Scientist: The binder covers a mostly helical patch of a DUF7344 domain-containing protein from Haloferax, where small hydrophobic surfaces lie among charged side chains.

The target sequence is MAREMGGQETDAGGVFEALANPAQRELLFALADANPVDDETLDPAELLTSDGEVDIPERTQIGLYHVHLPKLDEFGFIRWDRENGQICTGDGWNDVAPVLDVIRENEERFPEGVL

The starting design, a 70-residue minibinder, is SEVDPIKVIELYKDVLKEEDEVTFYFPDITEEEVEELVREARKLNIEVEYGLKEKGGKRYVRLTVRKKEQ

A model of the two together, with the target as the first chain:
């Protein structure tokens, strides 16, 4: 029974932590859809505000720049260029991308509102 | 855009009722501002831990806040 979850200590622990938050999932999915190659960049605020935006609370904007983007960048899943305000896939993208694919391919098996 | 870290803590205090902790990242916060943030968090009965971090030559503060229950 000696298995260690490689993902619980570095990569997998970060993957699940990144995916536990809805805003972080939305950012990662949007990046996967819009940037299949490493060198394309996206505006993260545009990704969150373009789809059915209601007045986004200041808390949501603060969360993006002070909780979510820095965390995803620190894990290595994205690279965040703060000077230009853009993100792209990071060096660790391949640790999270397959999990995103599994989730996307099984979307109908999730309760409404979970994703 | 920069926001007042104390306002961030106050704003998130009400939302954190379901979570035990939240980690914030403040790239432009000064040591003086961190000390003020800690003092204000103590008044709100919020536990704060922080560390200085560096990535890509840019310094930032990683600050974790926890709700104290009892």
């Amino acid at each position: 029974m000696a298995r260690e979850m490689g993902g619980q200590e570095t990569d997998a622990g970060g993957v699940f932590e990144a995916l536990a938050n809805p805003a972080q999932r939305e950012l990662l999915f949007a990046l996967a859809d819009a940037n299949p190659v490493d060198d394309e960049t996206l505006d993260p605020a545009e990704l969150l505000t373009s789809d059915g935006e209601v007045d986004i609370p200041e808390r949501t904007q603060i969360g993006l720049y002070h909780v979510h983007l820095p965390k995803l960048d620190e894990f290595g899943f994205i690279r965040w260029d703060r000077e230009n305000g853009q993100i792209c896939t990071g060096d660790g993208w391949n640790d999270v991308a397959p999990v995103l694919d599994v989730i996307r391919e099984n979307e109908e098996r999730f309760p409404e509102g979970v994703l | 855009s920069e926001v007042d870290p104390i306002k961030v803590i106050e704003l998130y205090k009400d939302v954190l009722k379901e979570e035990d902790e939240v980690t914030f990242y403040f790239p432009d916060i000064t040591e003086e501002e961190v000390e003020e943030l800690v003092r204000e968090a103590r008044k709100l009965n919020i536990e704060v831990e922080y560390g200085l971090k560096e990535k890509g030559g840019k310094r930032y503060v990683r600050l974790t806040v926890r709700k104290k229950e009892q």

How do they meet?

Colleague: The binder's first helix lies against the target's Glu58 to Gly63, and its first strand runs along the target's His66 to Glu74. Nothing here is measured; structures and outcomes alike are predictions. Each step is compared with the template, the best design so far.

Scientist: The first step is p.Pro27Lys. Is predicted binding up, down or flat?

Colleague: Down. Pro27, in a binder loop, rests against the target's Arg82. Lysine yields no reliable pose, so repulsion between the positive charges is only a guess. The starting design remains the template.

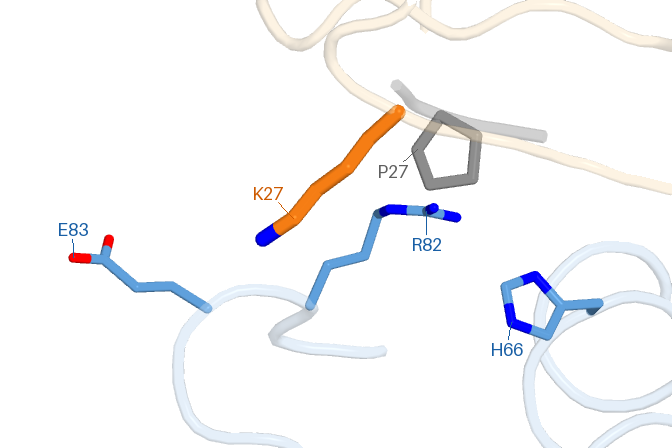
The p.Pro27Lys edit near the target's His66, Arg82 and Glu83, with the old side chain gray, the new one orange and target residues blue. Throughout, dashed lines are the polar contacts of just the one model drawn; only those that persist from model to model count as bonds in the text.

Scientist: Is p.Pro27Trp neutral for binding?

Colleague: No, it's predicted to be beneficial. Tryptophan keeps the contact with the target's Arg82 and also reaches Pro70 and Trp80. Its broad ring probably covers surface that proline leaves exposed. This becomes the template.

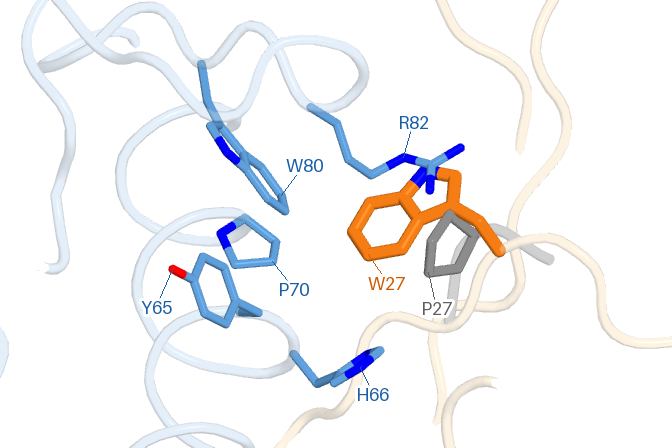
The p.Pro27Trp edit with the target's Tyr65, His66, Pro70, Trp80 and Arg82.

Scientist: Is binding diminished with p.Val3Phe + p.Phe26Val + p.Lys58Glu?

Colleague: No, it's predicted to be about the same. Loop position 3 touches the target's His66 either way, while Val26, in the first strand, only grazes that histidine where phenylalanine lay against it. Position 58, in the third strand, trades a salt bridge with the target's Glu83 for one with Arg82. Gains and losses may cancel, and the template stays.

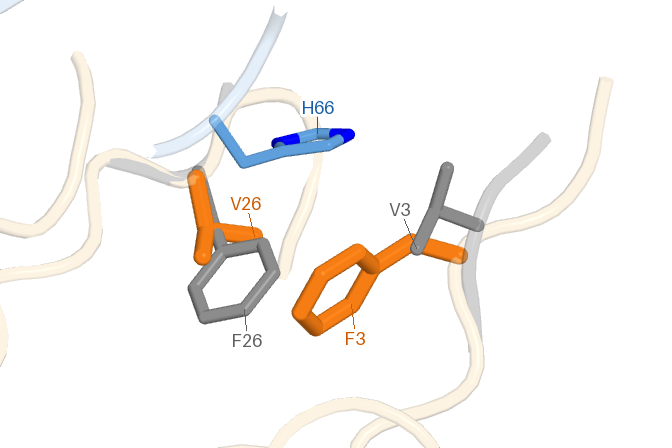
The p.Val3Phe and p.Phe26Val edits beside the target's His66.

Scientist: Up, down or flat for p.Glu2Asn?

Colleague: Flat, by prediction. Neither side chain at this loop position keeps steady contact with the target, which may be why the charge matters little. It isn't kept.

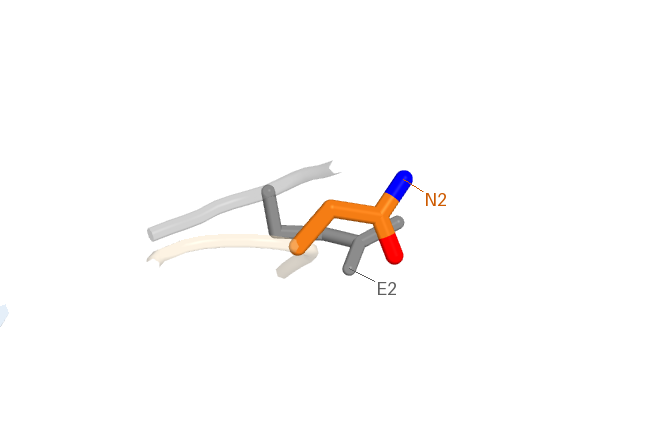
The p.Glu2Asn edit, with no target residue close enough to draw.

Scientist: Is p.Val8Leu + p.Thr23Phe + p.Tyr25His neutral?

Colleague: No, it's predicted to be severely detrimental, and is dropped. In the template, the helix's Val8 touches the target's Ile62, and the strand's Thr23 brushes His66 and Val67. Tyr25 hydrogen-bonds to the target's His66 through its backbone, lies against Pro70, Lys71 and Glu74, and hydrogen-bonds to Glu74 too. The variant has no dependable pose, and no single edit can be blamed.

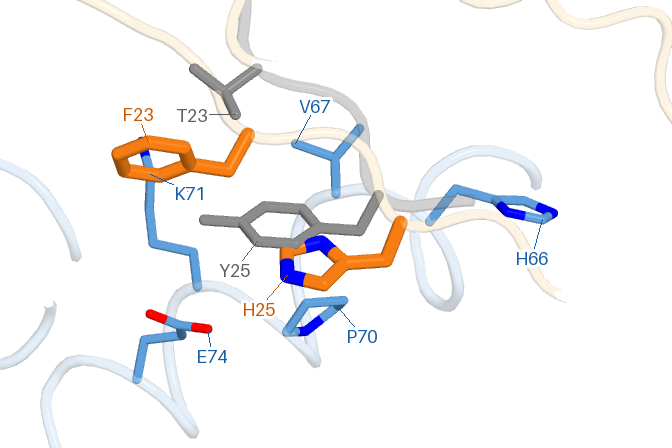
The p.Tyr25His and p.Thr23Phe edits with the target's His66, Val67, Pro70, Lys71 and Glu74.

Scientist: Does p.Phe24Leu diminish binding?

Colleague: No, predicted binding is about level. Phe24, in the first strand, sits against the target's Val67, whereas leucine just skims His66 and Val67. Other contacts shift, with the binder's Tyr12 reaching Val67, which may compensate. The template is unchanged.

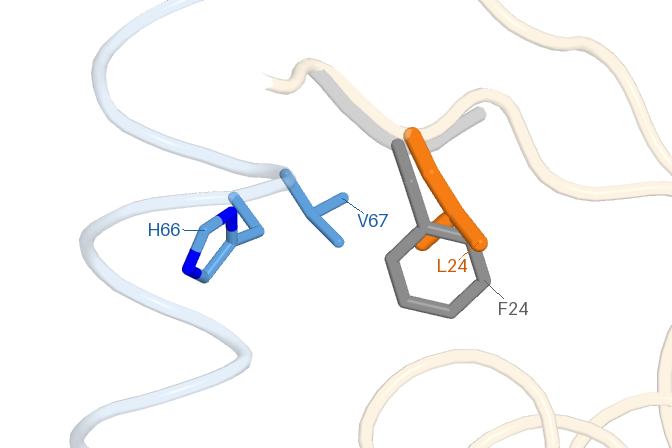
The p.Phe24Leu edit beside the target's His66 and Val67.

Scientist: Which way does p.Trp27Gln move binding?

Colleague: Down, in the prediction. Glutamine touches the target's Arg82 and hydrogen-bonds to it, but gives up Pro70 and Trp80. An exposed hydrogen bond apparently cannot replace the ring's coverage, so Trp27 stays.

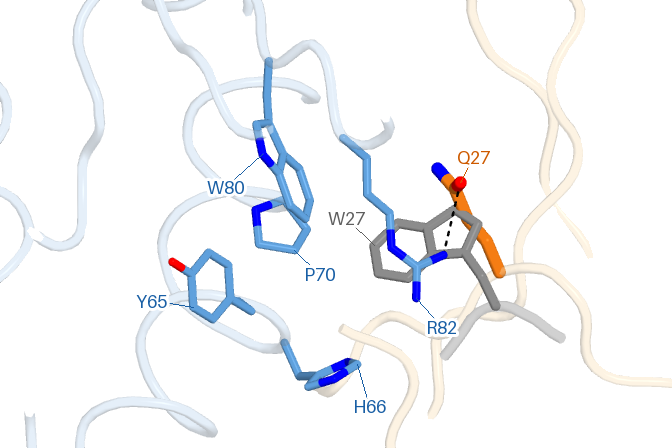
The p.Trp27Gln edit with the target's Tyr65, His66, Pro70, Trp80 and Arg82.

Scientist: Is p.Phe24His a neutral change?

Colleague: No, it's computed to be strongly detrimental. Phenylalanine contacts the target's Val67, but histidine gives no trustworthy pose. Since leucine is tolerated, the position seems to need hydrophobicity more than a ring. Phe24 stays.

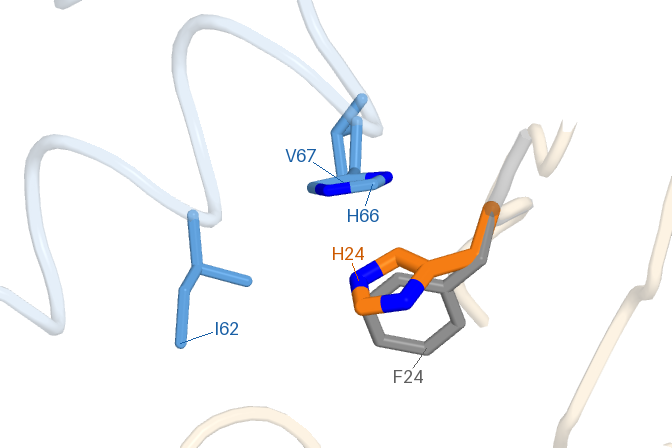
The p.Phe24His edit near the target's Ile62, His66 and Val67.

Scientist: Is binding diminished with p.Leu11Tyr + p.Phe26Glu + p.Asp28Ile?

Colleague: Yes, it's predicted to be diminished. Helix position 11 moves from the target's Glu58 to Arg59, Ile62 and Gly63. Glu26 still touches His66 and adds a hydrogen bond, while loop position 28 hardly reaches Arg82 either way. The binder's Val8 loses the target's Ile62, and its Tyr12 loses Arg59. The edits can't be separated here, and none is kept.

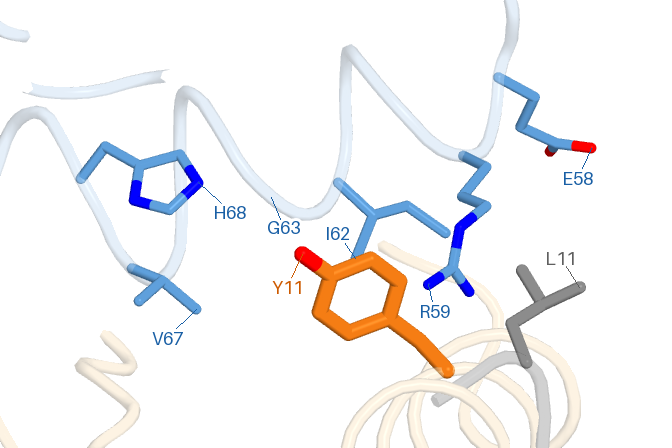
The p.Leu11Tyr edit with the target's Glu58, Arg59, Ile62, Gly63, Val67 and His68.

Scientist: Up, down or flat for p.Tyr25Trp?

Colleague: Predicted flat. Tryptophan preserves tyrosine's hydrogen bonds and packing, and adds contact with the target's Val67. Either large aromatic seems to serve, and the template keeps Tyr25.

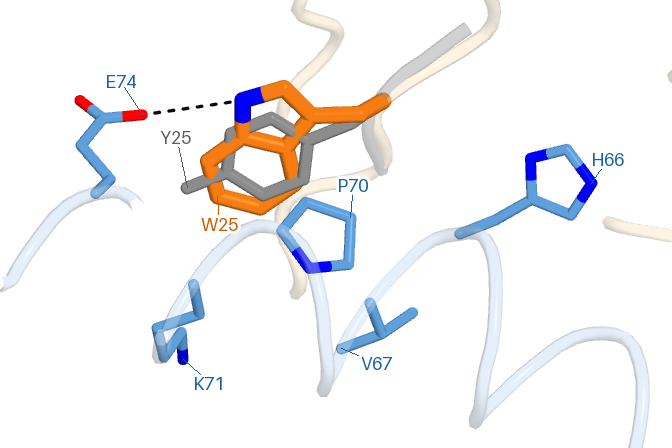
The p.Tyr25Trp edit with the target's His66, Val67, Pro70, Lys71 and Glu74.

Scientist: Is p.Val3Phe + p.Glu47Leu + p.Lys58Glu neutral?

Colleague: No, it's expected to be beneficial, and becomes the template. Where valine touches only the target's His66, Phe3 also spreads over Glu58, Gln61 and Ile62. The binder's position 58 again switches from the target's Glu83 to Arg82. Position 47, in the second strand, has no lasting target contact before or after. Compared with the earlier, level combination, this one both retains Phe26 and adds Leu47, so the credit can't be assigned.

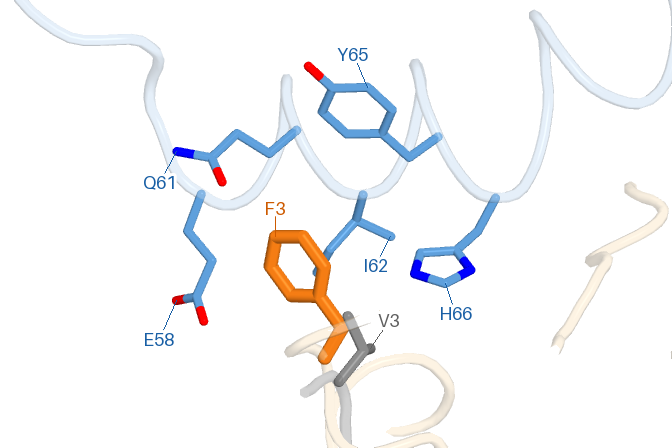
The p.Val3Phe edit with the target's Glu58, Gln61, Ile62, Tyr65 and His66.

Scientist: Does p.Phe3Leu + p.Asp14Tyr + p.Thr23Ile diminish binding?

Colleague: Yes, according to the prediction, so the template stands. Leu3 holds the target's Ile62 and His66 but loses Glu58 and Gln61. Tyr14, in the helix, meets the target's Arg59 where aspartate had no stable contact, and position 23 remains peripheral. The binder's Val8 also leaves Ile62. Reduced packing may contribute, though no edit is isolated.

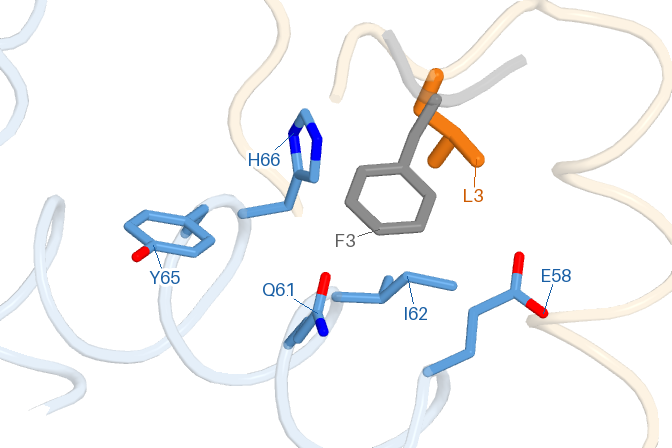
The p.Phe3Leu edit with the target's Glu58, Gln61, Ile62, Tyr65 and His66.

Scientist: Up, down or flat for p.Phe3Leu + p.Glu19Asp + p.Tyr25His?

Colleague: Predicted down. Leu3 makes the same reduced contacts, and loop position 19 loses a hydrogen bond to the target's Asn21. His25 preserves the hydrogen bonds to His66 and Glu74 but packs against Pro70 alone, no longer Lys71 or Glu74. Any of these losses could matter, and none of the edits carries forward.

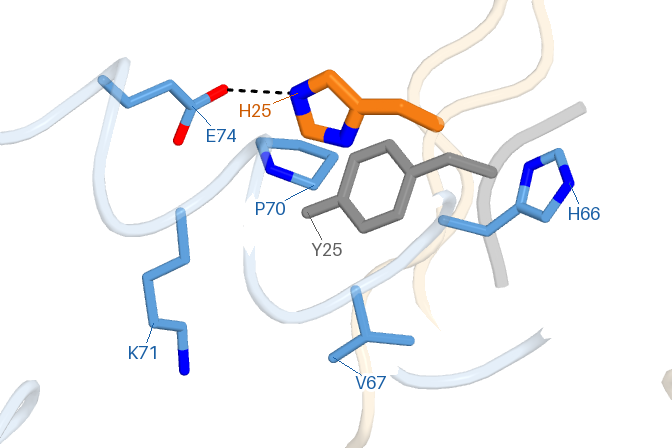
The p.Tyr25His edit with the target's His66, Val67, Pro70, Lys71 and Glu74.

Scientist: Is p.Ser1Arg + p.Tyr25Lys + p.Glu58Asp neutral?

Colleague: No, it's predicted to be highly detrimental, and is discarded. At the binder's tip, arginine loses serine's hydrogen bond to the target's His66 and merely grazes Gln61. Lys25 keeps the backbone bonds and forms a salt bridge with Glu74, but its packing shrinks to Pro70. Asp58 still pairs with the target's Arg82 but sits near the like-charged Glu83, and the binder's Phe3 loses Gln61 and Ile62. The new salt bridge apparently can't offset all that.

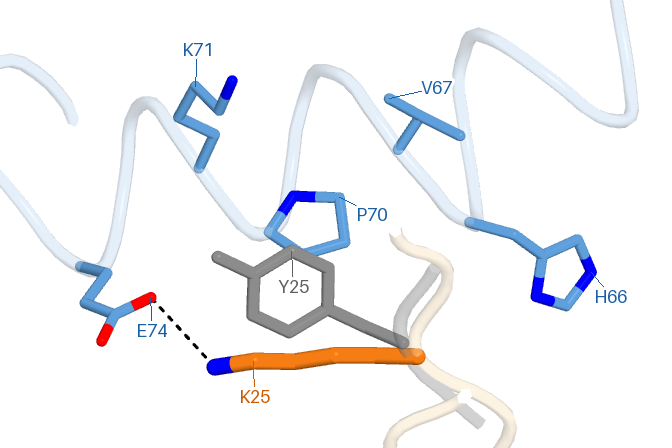
The p.Tyr25Lys edit with the target's His66, Val67, Pro70, Lys71 and Glu74.

Scientist: Is binding diminished with p.Leu11Tyr alone?

Colleague: No, it's predicted to be enhanced, giving a new template. Leucine here touches only the target's Ile62, while tyrosine spans Arg59, Ile62, Gly63 and Val67. Glycine has no side chain, which plausibly leaves room for a ring. The binder's Asp14 gains a salt bridge with Arg59, although its Phe3 and Val8 lose contacts. The earlier setback involving Tyr11 may therefore reflect the accompanying edits or the different template.

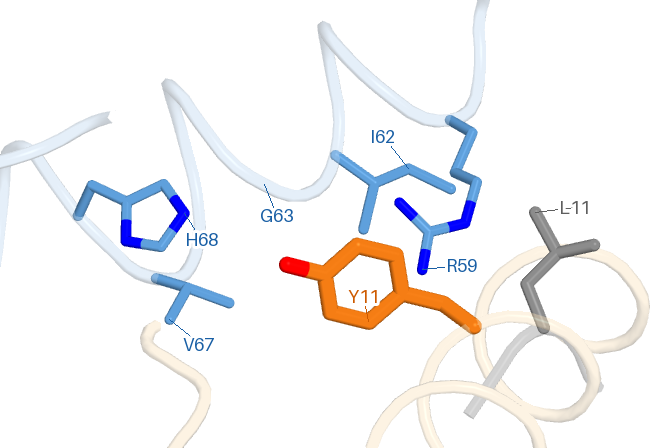
The p.Leu11Tyr edit with the target's Arg59, Ile62, Gly63, Val67 and His68.

Scientist: And p.Tyr11Met: up, down or flat?

Colleague: Down, as modelled. Methionine retains the target's Arg59 and Ile62 but misses Gly63 and Val67, and the binder's Asp14 loses its salt bridge. Its Phe3 and Val8 regain Ile62, seemingly too little to replace the ring. Tyr11 stays.

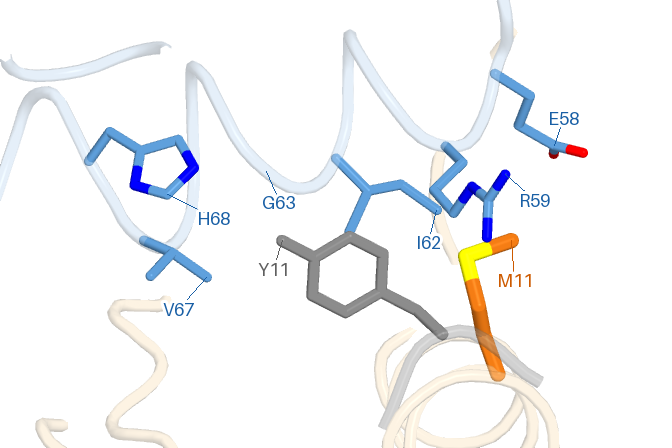
The p.Tyr11Met edit with the target's Glu58, Arg59, Ile62, Gly63, Val67 and His68.

Scientist: Which design is best overall?

Colleague: The one carrying p.Val3Phe + p.Leu11Tyr + p.Pro27Trp + p.Glu47Leu + p.Lys58Glu. It has a confidently modelled interface and far better predicted binding than the start.

Its sequence is SEFDPIKVIEYYKDVLKEEDEVTFYFWDITEEEVEELVREARKLNILVEYGLKEKGGERYVRLTVRKKEQ

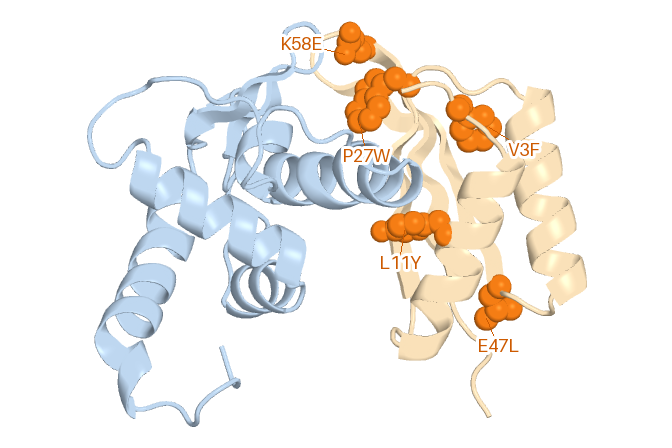
The whole final complex, with the target pale blue, the binder pale orange and side chains that differ from the start as orange spheres.

Scientist: So what does this target want from a binder?

Colleague: The predictions favor large aromatics at three binder positions: tyrosine at 11, across the target's Arg59, Ile62, Gly63 and Val67; tryptophan at 27, against Pro70, Trp80 and Arg82; and tyrosine or tryptophan at 25, with its backbone bonded to His66 and its ring along Pro70, Lys71 and Glu74. They also favor a hydrophobic residue at 24, beside the target's Val67.

The best design has Phe26 on the target's His66, and salt bridges from the binder's Asp14, Lys55, Glu58 and Arg62 to the target's Arg59, Asp73, Arg82 and Glu74 respectively, though their separate worth is untested. The same caution applies to the binder's Phe3 and Leu47, neither of which ends with a steady target contact.

The predictions argue against histidine at binder position 24, lysine or glutamine at 27, and methionine in place of Tyr11. Histidine and lysine at 25 also look unfavorable, though they appear only alongside other edits.